Interviewer: The target is olivetolic acid cyclase f from Cannabis sativa.

Target sequence: MAVKHLIILKFKDEITEAQKEEFFKTYVNLVNIIPAMKDVYWGKDVTQKNKEEGYTHIVEVTFESVETIQDYIIHPAHVGFGDVYRSFWEKLLIFDYTPRK

Starting antibody Fv, each chain numbered sequentially: VH: QVQLQQSGPDVVRPGVSVKISCKGSGYDFTDSLFHWVKQSHAKSLEWIGVINFDREHSKYNQKFKGKAAITVDKSSSTAYLELARLTSEDSAIYYCASSHLETGLEYWGQGTSVTVSS VL: DIVLTQSPATLSVTPGDSVSLSCRASQTIKFYLHWYQQKSHESPRLLIKYISQLDSGIPSRFSGSGSGTDFTLSINSVETEDFGMYFCQQGLVWPITFGAGTKLELK

Here is the predicted structure of the unmutated complex.
């Protein structure tokens, strides 16, 4: 069953717009390196209904199953992305779900 | 302090199996990756495989599939490497190395020497 | 598999010399290049991660540079404790792979 991997984040105040673009370009390129990743999208919060919570950006990744998320989690390119870029975010919220209608 | 303590050296005959242990201590191993690396006299370091300690999800270097089996015991914070059907080419020092999901191979065990003697 | 080629195989130096060790990858590994030191009868020790980031506790005389396929580990003013093997490692794709090493030894 397909799984959506959501990463909702707040960048640290000192992170510039250029650095945010670098962050997302690098993350999206993981789809070319990590076979488990499908259909990567990201964007800014456009309505800001929960502005006081501080989160500003979201990433959405599709996986074919929960098992393939494990392949992604341990993949060295994913581990290395986290290690290099952990200093960019203040906080993350991660949510994995199977879409239903 | 983080420590990885490996089991002592083994001298074995061809055709048998050995099981090497690597006990971790000094921090929470949730989301830790345990890697195994072989070092022979004539060769550099060879990566054998990895296991996610908490999820017990593993990946192997294709070269070692059928030779190596990596397992964990969560209650003792211990990872294991089992090597099957040993030949003289398996004589080497075997290292465990640990990382968090967001770090490189930062912690290494002391190594376990395996000698296959006919 | 990504092959890492280290050169030279051996460097013979006197303490105080400055040296550079080369690591070349068979294809781009982007920033996923790490360096390890292994002294005689010891385990490998992480020195530098992601091309140029010194690991905690590593002396500032060590530095890393490069990009893509060509990488350099530099030691400014070698000390006697620095003699040993130096390995590069790529962490971009499975299997992770190491170079054959450069031996740094007393002249």
């Amino acid at each position: 069953m397909a799984v959506k991997h959501l990463i909702i984040l707040k960048f640290k105040d000192e992170i510039t717009e250029a650095q945010k673009e670098e962050f997302f370009k690098t993350y999206v390129n993981l789809v070319n390196i990590i076979p488990a990743m499908k259909d990567v999208y990201w964007g800014k919060d456009v309505t800001q209904k929960n502005k006081e919570e501080g989160y500003t950006h979201i990433v959405e990744v599709t996986f074919e199953s929960v098992e393939t998320i494990q392949d992604y989690i341990i993949h060295p390119a994913h581990v290395g992305f986290g290690d290099v870029y952990r200093s960019f975010w203040e906080k993350l919220l991660i949510f994995d779900y199977t879409p239903r209608k | 302090q983080v420590q990885l303590q490996q089991s002592g050296p083994d001298v074995v005959r061809p055709g048998v199996s050995v099981k090497i242990s690597c006990k971790g201590s000094g921090y929470d191993f949730t989301d830790s990756l345990f890697h195994w690396v072989k070092q022979s006299h004539a060769k550099s370091l060879e990566w054998i495989g990895v296991i996610n300690f908490d999820r017990e999800h593993s990946k192997y270097n294709q070269k070692f599939k059928g030779k190596a089996a990596i397992t964990v015991d969560k209650s003792s914070s211990t990872a294991y490497l089992e090597l099957a059907r040993l030949t003289s080419e398996d004589s080497a020092i075997y290292y465990c190395a640990s990382s968090h999901l967001e770090t490189g191979l930062e912690y290494w065990g002391q190594g376990t020497s395996v000698t296959v003697s006919s | 598999d990504i092959v890492l080629t280290q050169s030279p195989a051996t460097l013979s130096v006197t303490p105080g010399d400055s040296v550079s060790l080369s690591c070349r990858a068979s294809q781009t590994i982007k920033f996923y290049l790490h360096w390890y030191q292994q002294k005689s009868h010891e385990s490998p020790r992480l020195l530098i991660k992601y091309i140029s980031q010194l690991d905690s506790g590593i002396p500032s005389r060590f530095s890393g540079s490069g990009s893509g396929t060509d990488f350099t580990l530099s030691i400014n003013s070698v000390e006697t404790e620095d003699f040993g093997m130096y390995f590069c490692q790529q962490g971009l794709v499975w299997p992770i792979t190491f170079g054959a090493g450069t031996k740094l030894e007393l002249k």

Designer: All structures and outcomes here are computed predictions, untested by experiment.

Interviewer: The first mutant is light-chain Gly91Val + Leu92Met, in CDR-L3. Gly91 grazes target Pro76 and Ala77, and Leu92 rests on target Ile33. Does this weaken the interaction?

Designer: No, the predicted interaction tightens greatly, and this becomes the baseline. Val91 and Met92 keep the same partners, so the contacts don't explain the gain. Valine may stiffen the loop, but neither mutation can be credited alone.

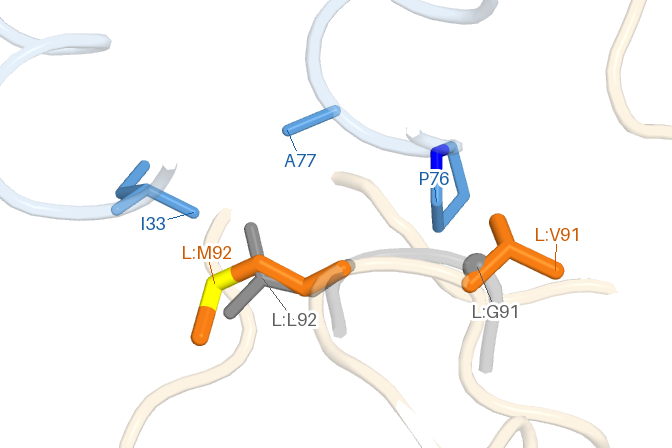
Light-chain Gly91Val + Leu92Met near target Ile33, Pro76 and Ala77, with old side chains gray, new ones orange and target residues blue. In every panel, a dashed line is a polar contact in that particular model; the text counts only contacts that most of the models share.

Interviewer: In CDR-H3, heavy-chain Ser99 has no steady partner, and Glu102 lies against target Asp83. What is the net effect of Ser99His + Glu102Asp?

Designer: A net gain in predicted binding, so both carry forward into the baseline. His99 packs on target Val79 and hydrogen-bonds to Asp83, while Asp102 makes a backbone hydrogen bond with target Arg86. Trading a like-charge neighbour of Asp83 for a hydrogen-bond partner plausibly helps, though surrounding contacts also shift.

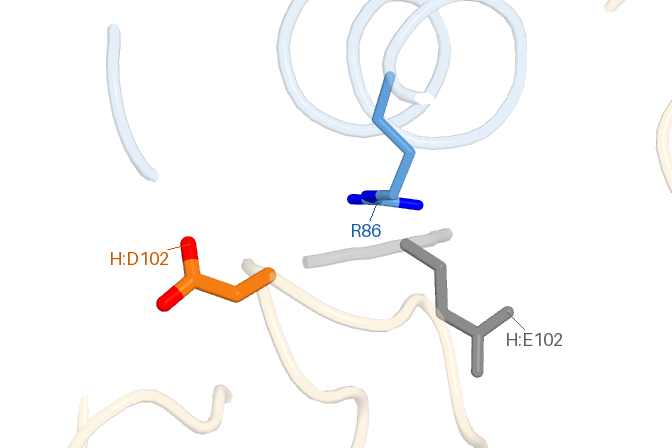
Heavy-chain Glu102Asp near target Arg86, with the old binder laid onto the new pose.

Interviewer: Heavy-chain Gly104 brushes target Asp83 and Arg86, and light-chain Val91 brushes Pro76 and Ala77. Gain, loss or no change from Gly104Gln + Val91Tyr?

Designer: A predicted loss. Tyr91 packs on target Pro76 and Val79, and Gln104 makes little contact. Despite a new salt bridge from light-chain Lys49 to Asp83, heavy-chain His99 loses its bond to that residue. The added bulk may displace CDR-H3.

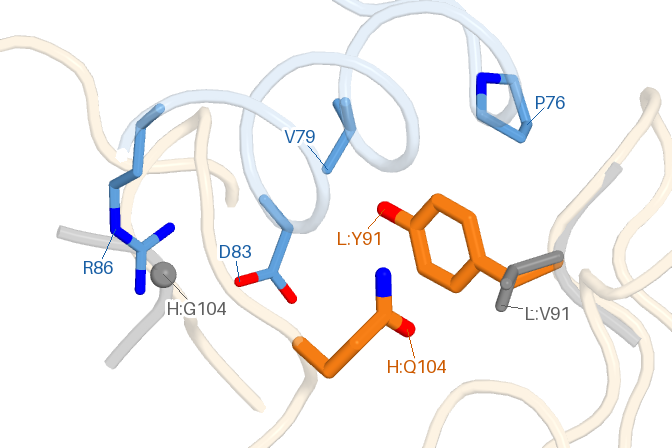
Heavy-chain Gly104Gln + light-chain Val91Tyr near target Pro76, Val79, Asp83 and Arg86.

Interviewer: Heavy-chain Leu33, in CDR-H1, sits on target Ile74, and Asp102 has its backbone bond with Arg86. Does Leu33Met + Asp102Glu cost us anything?

Designer: No cost; predicted binding holds, and the baseline stays. Met33 reaches both Ile74 and Val79, while Glu102 loses the bond. These may offset each other, or the earlier gain may owe more to His99.

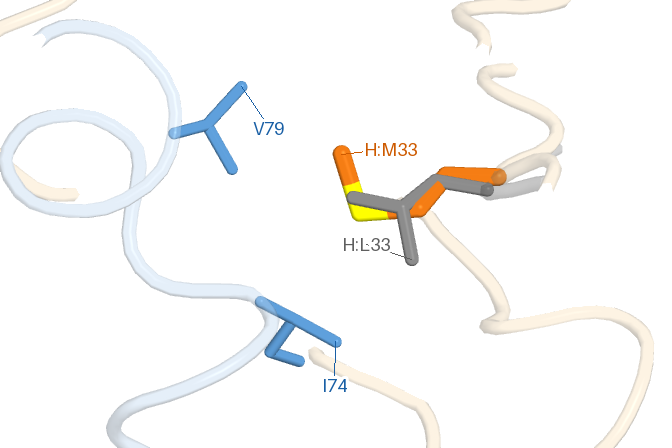
Heavy-chain Leu33Met near target Ile74 and Val79.

Interviewer: Heavy-chain Thr103 skims target Arg86, and light-chain Met92 now only skims Ile33 and His75 through Ala77. Does Thr103Ser + Met92Gln outperform the baseline?

Designer: No, they are predicted to perform alike. Ser103 gains a backbone hydrogen bond with Arg86, and Gln92 keeps the same faint contacts. Position 92 apparently needn't be hydrophobic.

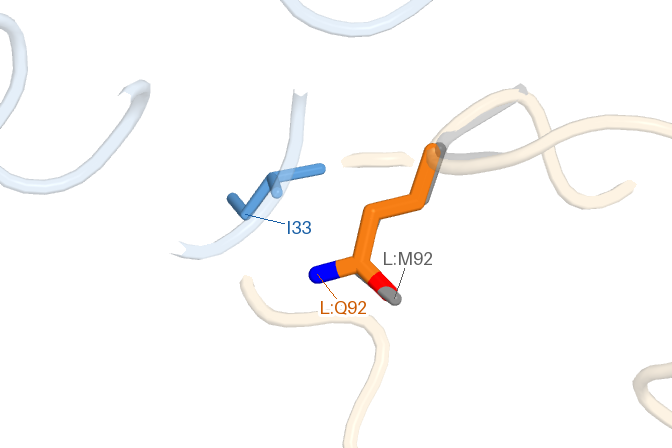
Light-chain Met92Gln near target Ile33.

Interviewer: Heavy-chain Ser58, in CDR-H2, grazes target Ile74. Light-chain Tyr32, in CDR-L1, packs on target Ala77 and Gly80 and hydrogen-bonds to the Ala77 backbone. Predict the outcome of Ser58Met + Tyr32Ile.

Designer: Complex formation is predicted to be disfavoured. Met58 stays peripheral. Ile32 keeps only the Ala77 packing, and light-chain Lys30 slips off target Ile33. I suspect a branched side chain fits this helix surface less well than a flat ring.

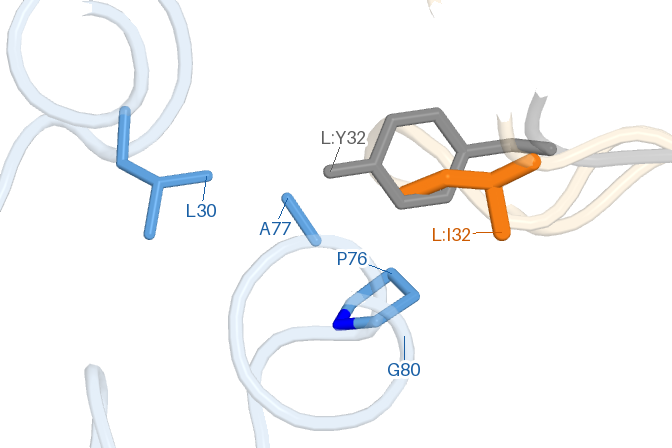
Light-chain Tyr32Ile near target Leu30, Pro76, Ala77 and Gly80.

Interviewer: Heavy-chain Leu33 packs on target Ile74, and light-chain Ile96, in CDR-L3, now hardly meets Pro76. Does Leu33Ile + Ile96Val weaken the interaction?

Designer: No, the modelled interaction is essentially unaffected. Ile33 loosens on Ile74, but heavy-chain Asn52 settles against it and Val96 packs on Pro76. These conservative swaps seem just to redistribute packing.

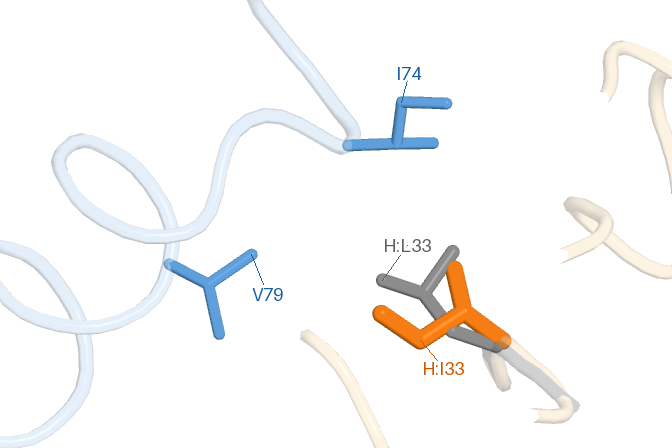
Heavy-chain Leu33Ile near target Ile74 and Val79.

Interviewer: Heavy-chain Leu33 and, more faintly, Ser58 both meet target Ile74. What is the net effect of Leu33Ile + Ser58Val?

Designer: No net effect is predicted. Ile33 again only brushes Ile74 and Val79, Val58 has no steady contact, and heavy-chain Asn52 again packs on Ile74, perhaps compensating.

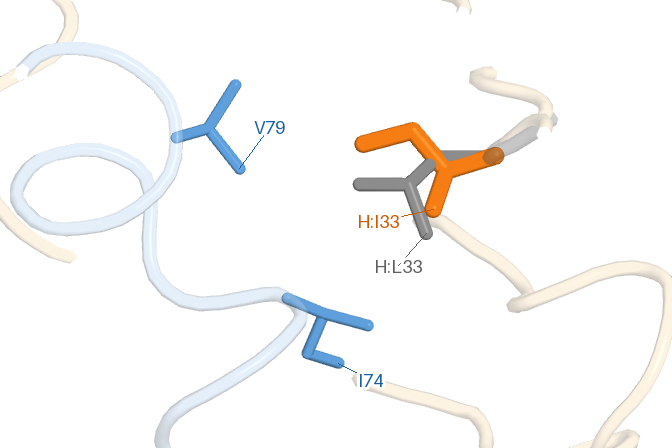
Heavy-chain Leu33Ile beside target Ile74 and Val79.

Interviewer: Heavy-chain Gly104 lies near target Asp83 and Arg86, and light-chain Phe31 rests on target Thr26 and Val84. Gain, loss or no change from Gly104Leu + Phe31Ile?

Designer: A loss, as modelled. Leu104 presses on Asp83 and Arg86, and heavy-chain Asp102 gains a salt bridge to Arg86. But Ile31 scarcely reaches Val84, and heavy-chain His57, heavy-chain Leu101 and light-chain Tyr32 each lose a hydrogen bond. Crowding at 104 or the missing ring at 31 could be responsible.

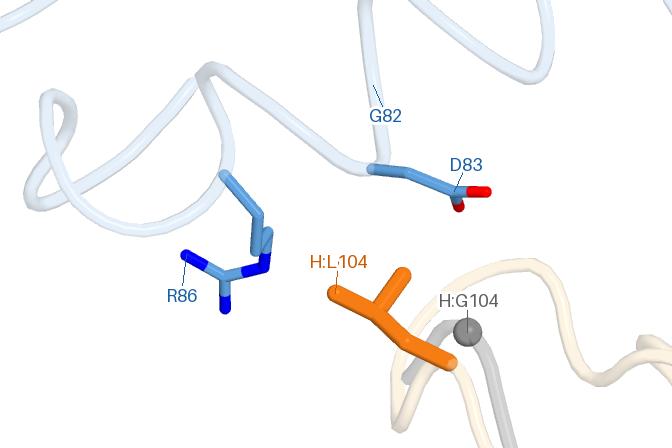
Heavy-chain Gly104Leu near target Gly82, Asp83 and Arg86.

Interviewer: Light-chain Lys30 lies on target Ile33, and Ile96 grazes Pro76. Does Lys30Arg + Ile96Val cost us anything?

Designer: No, binding is expected to hold. Arg30 only skims target Asn29 and Ile33, Val96 packs on Pro76, and heavy-chain His57 loses its bond to target Glu67. The Ile33 contact looks dispensable.

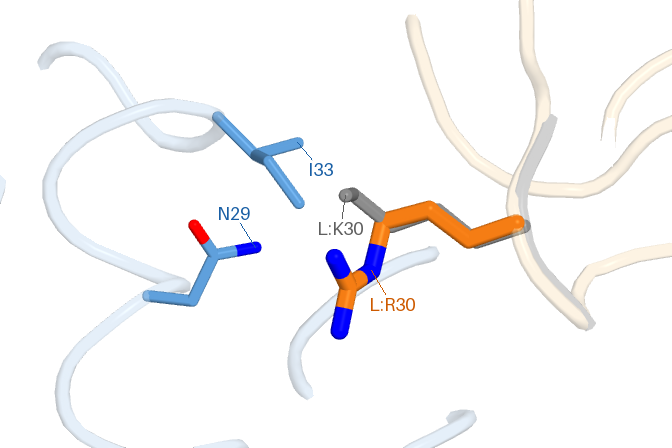
Light-chain Lys30Arg near target Asn29 and Ile33.

Interviewer: Light-chain Tyr50, in CDR-L2, covers target Gly80, Asp83 and Val84 and hydrogen-bonds to Asp83. Tyr32 covers Ala77 and Gly80, bonding to Ala77. Does Tyr32His + Tyr50Phe outperform the baseline?

Designer: No, the two are predicted to be level. Both hydrogen bonds vanish; His32 packs only on Ala77, while Phe50 keeps all three packing partners. The rings probably matter more than the hydroxyls, which could equally bond to water.

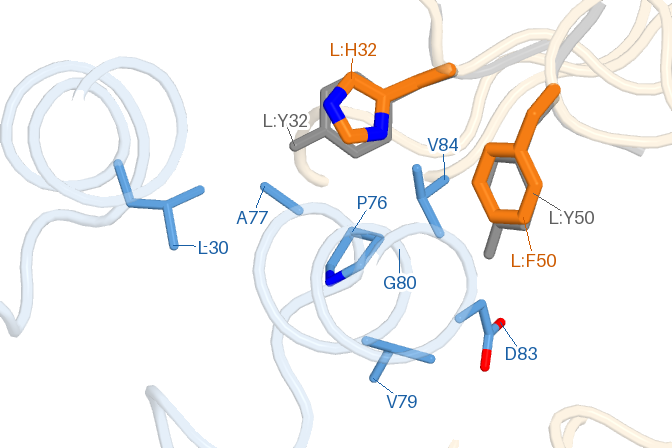
Light-chain Tyr32His + Tyr50Phe near target Ala77, Gly80, Asp83 and Val84.

Interviewer: Heavy-chain Asn52 lightly touches target Gln70, Ile73 and Ile74, and Ser58 just reaches Ile74. Predict the outcome of Asn52Phe + Ser58Trp.

Designer: It is predicted to leave complex formation unaffected. Phe52 packs on both isoleucines, while Trp58 remains marginal. There seems to be room here, but filling it brings no evident reward.

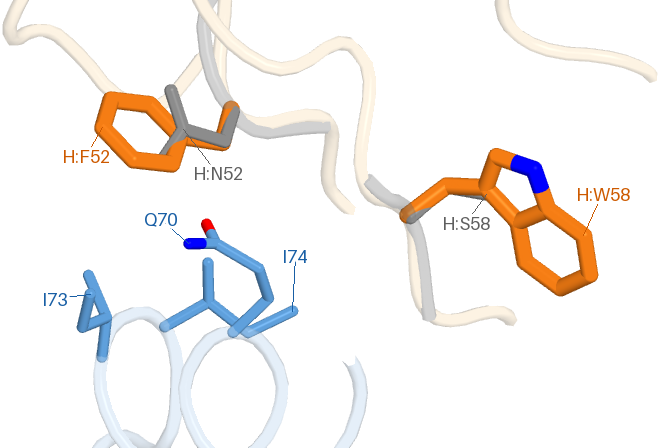
Heavy-chain Asn52Phe + Ser58Trp near target Gln70, Ile73 and Ile74.

Interviewer: Heavy-chain His57 packs on target Glu67, Gln70, Asp71 and Ile74, hydrogen-bonding to both acids. Light-chain Lys30 rests on Ile33. Does His57Thr + Lys30Asn weaken the interaction?

Designer: No, the predicted interaction is about the same. Thr57 keeps only Gln70, and Asn30 brushes target Asn29 and Ile33. Heavy-chain Asn52 picks up Ile74, but the contacts don't really explain why losing so much costs so little.

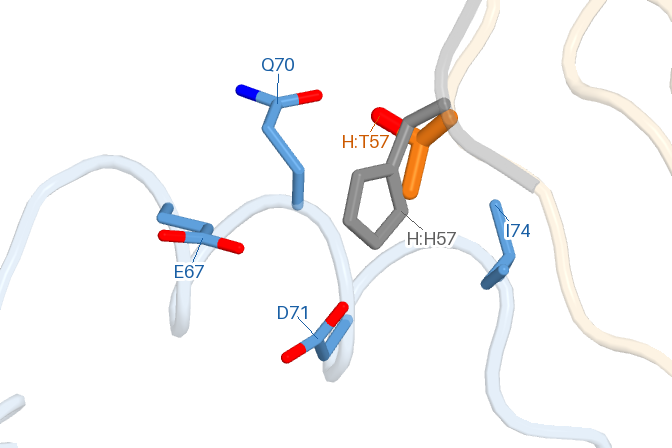
Heavy-chain His57Thr near target Glu67, Gln70, Asp71 and Ile74.

Interviewer: Light-chain Tyr50 spans target Gly80, Asp83 and Val84, while Val91 grazes Pro76 and Ala77. What is the net effect of Tyr50Phe + Val91Ala?

Designer: No net effect on computed binding. Phe50 again keeps the packing without the Asp83 hydrogen bond, and Ala91 makes the same light contacts as valine. A small side chain seems sufficient at 91.

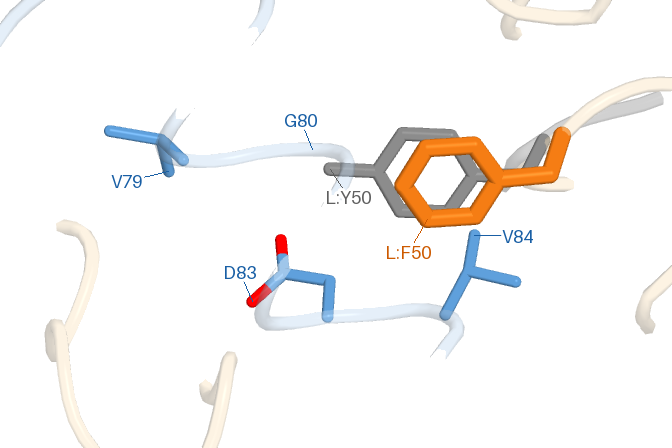
Light-chain Tyr50Phe near target Val79, Gly80, Asp83 and Val84.

Interviewer: Take the same light-chain pair, with the same baseline contacts. Gain, loss or no change from Tyr50Arg + Val91Leu?

Designer: A large predicted loss. Arg50 forms a salt bridge with target Asp83 and touches Val84 but leaves Gly80, while Leu91 packs on Pro76. As in the Tyr91 mutant, heavy-chain His99 loses its Asp83 bond and heavy-chain Leu101 comes off Val79. Arginine may compete for Asp83 while covering the helix poorly, or leucine may crowd CDR-H3.

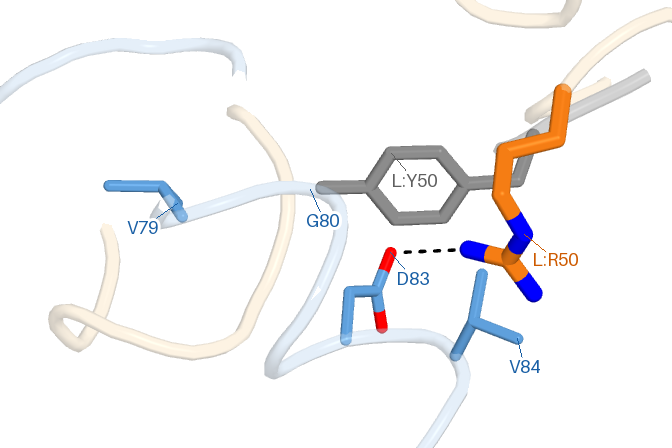
Light-chain Tyr50Arg near target Val79, Gly80, Asp83 and Val84.

Interviewer: Heavy-chain Arg55, in CDR-H2, leans on target Gln70, and light-chain Phe31 on Thr26 and Val84. Does Arg55Phe + Phe31Trp cost us anything?

Designer: No cost is predicted. Phe55 keeps Gln70, so the charge seems unnecessary. Trp31 covers Gly80 and Val84, perhaps compensating as light-chain Tyr32 loses its Gly80 contact and Ala77 bond.

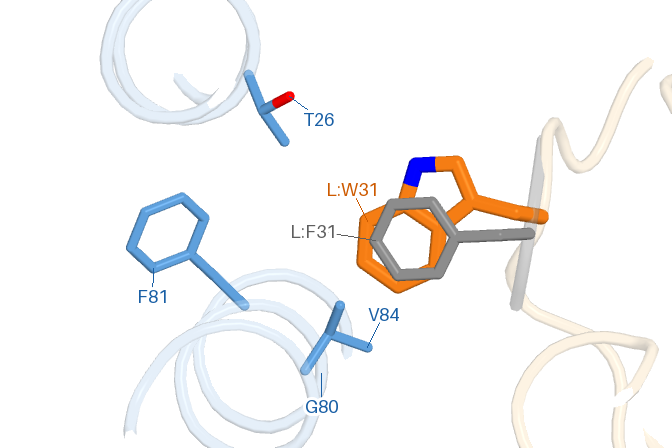
Light-chain Phe31Trp near target Thr26, Gly80, Phe81 and Val84.

Interviewer: Heavy-chain Leu101 packs on target Val79 and has a backbone bond with Arg86; light-chain Lys30 meets Ile33. Does Leu101Met + Lys30Arg outperform the baseline?

Designer: No, they are expected to perform alike. Met101 shifts to target Ile73 and keeps the bond, while Arg30 again makes only faint contact. One hydrophobic partner apparently substitutes for another.

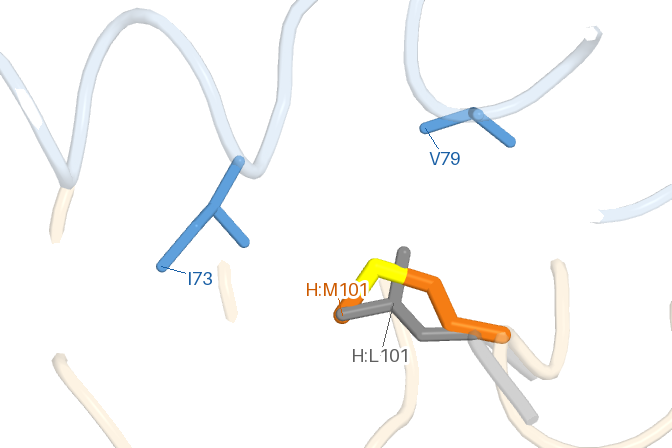
Heavy-chain Leu101Met near target Ile73 and Val79.

Interviewer: Light-chain Tyr32 packs on target Ala77 and Gly80, bonding to Ala77, and Val91 brushes Pro76 and Ala77. Predict the outcome of Tyr32Phe + Val91Ile.

Designer: Complex formation should be unaffected, by the prediction. Phe32 keeps the packing without the bond, again suggesting the ring is what counts. Ile91 stays as lightly engaged as valine, unlike the leucine or tyrosine.

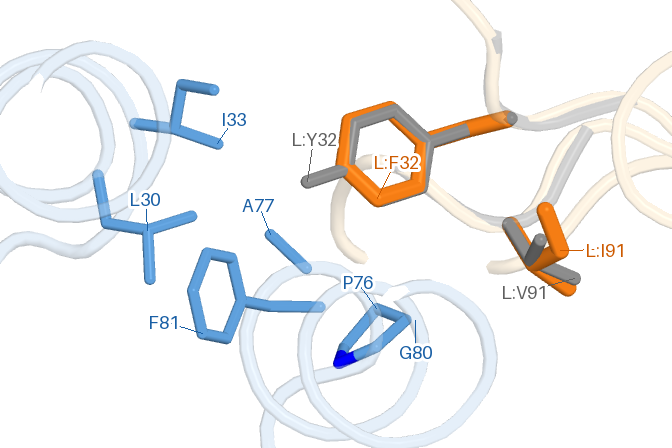
Light-chain Tyr32Phe + Val91Ile near target Pro76, Ala77 and Gly80.

Interviewer: Which design comes out best?

Designer: The second mutant, carrying light-chain Gly91Val + Leu92Met and heavy-chain Ser99His + Glu102Asp. It is predicted to bind far better than the start, with a confidently modelled interface.

Final sequence: VH: QVQLQQSGPDVVRPGVSVKISCKGSGYDFTDSLFHWVKQSHAKSLEWIGVINFDREHSKYNQKFKGKAAITVDKSSSTAYLELARLTSEDSAIYYCASHHLDTGLEYWGQGTSVTVSS VL: DIVLTQSPATLSVTPGDSVSLSCRASQTIKFYLHWYQQKSHESPRLLIKYISQLDSGIPSRFSGSGSGTDFTLSINSVETEDFGMYFCQQVMVWPITFGAGTKLELK

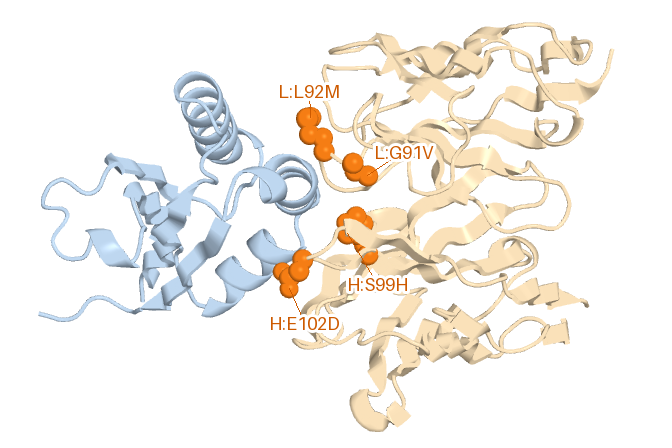
The final complex, with the target pale blue, the binder pale orange and side chains that differ from the start as orange spheres.

Interviewer: What does this target want from a binder?

Designer: The predictions favour flat rings over the target helix bearing Ala77, Gly80 and Val84, supplied by light-chain positions 31, 32 and 50; the hydroxyls appear optional. Light-chain Trp94, never varied, covers target Ile74 through Pro76. In the heavy chain, they favour His99 bonding to target Asp83, a hydrophobic residue at 101, and glycine at 104. Light-chain 91 suits valine, alanine or isoleucine. Heavy-chain 33, 52, 55, 57 and 58 and light-chain 30, 92 and 96 tolerate change.

The predictions argue against replacing those light-chain rings with isoleucine or arginine, putting tyrosine or leucine at light-chain 91, or enlarging heavy-chain 104, although each was only seen paired with another mutation. A new salt bridge is no guarantee either: three mutants gain one and still lose predicted binding.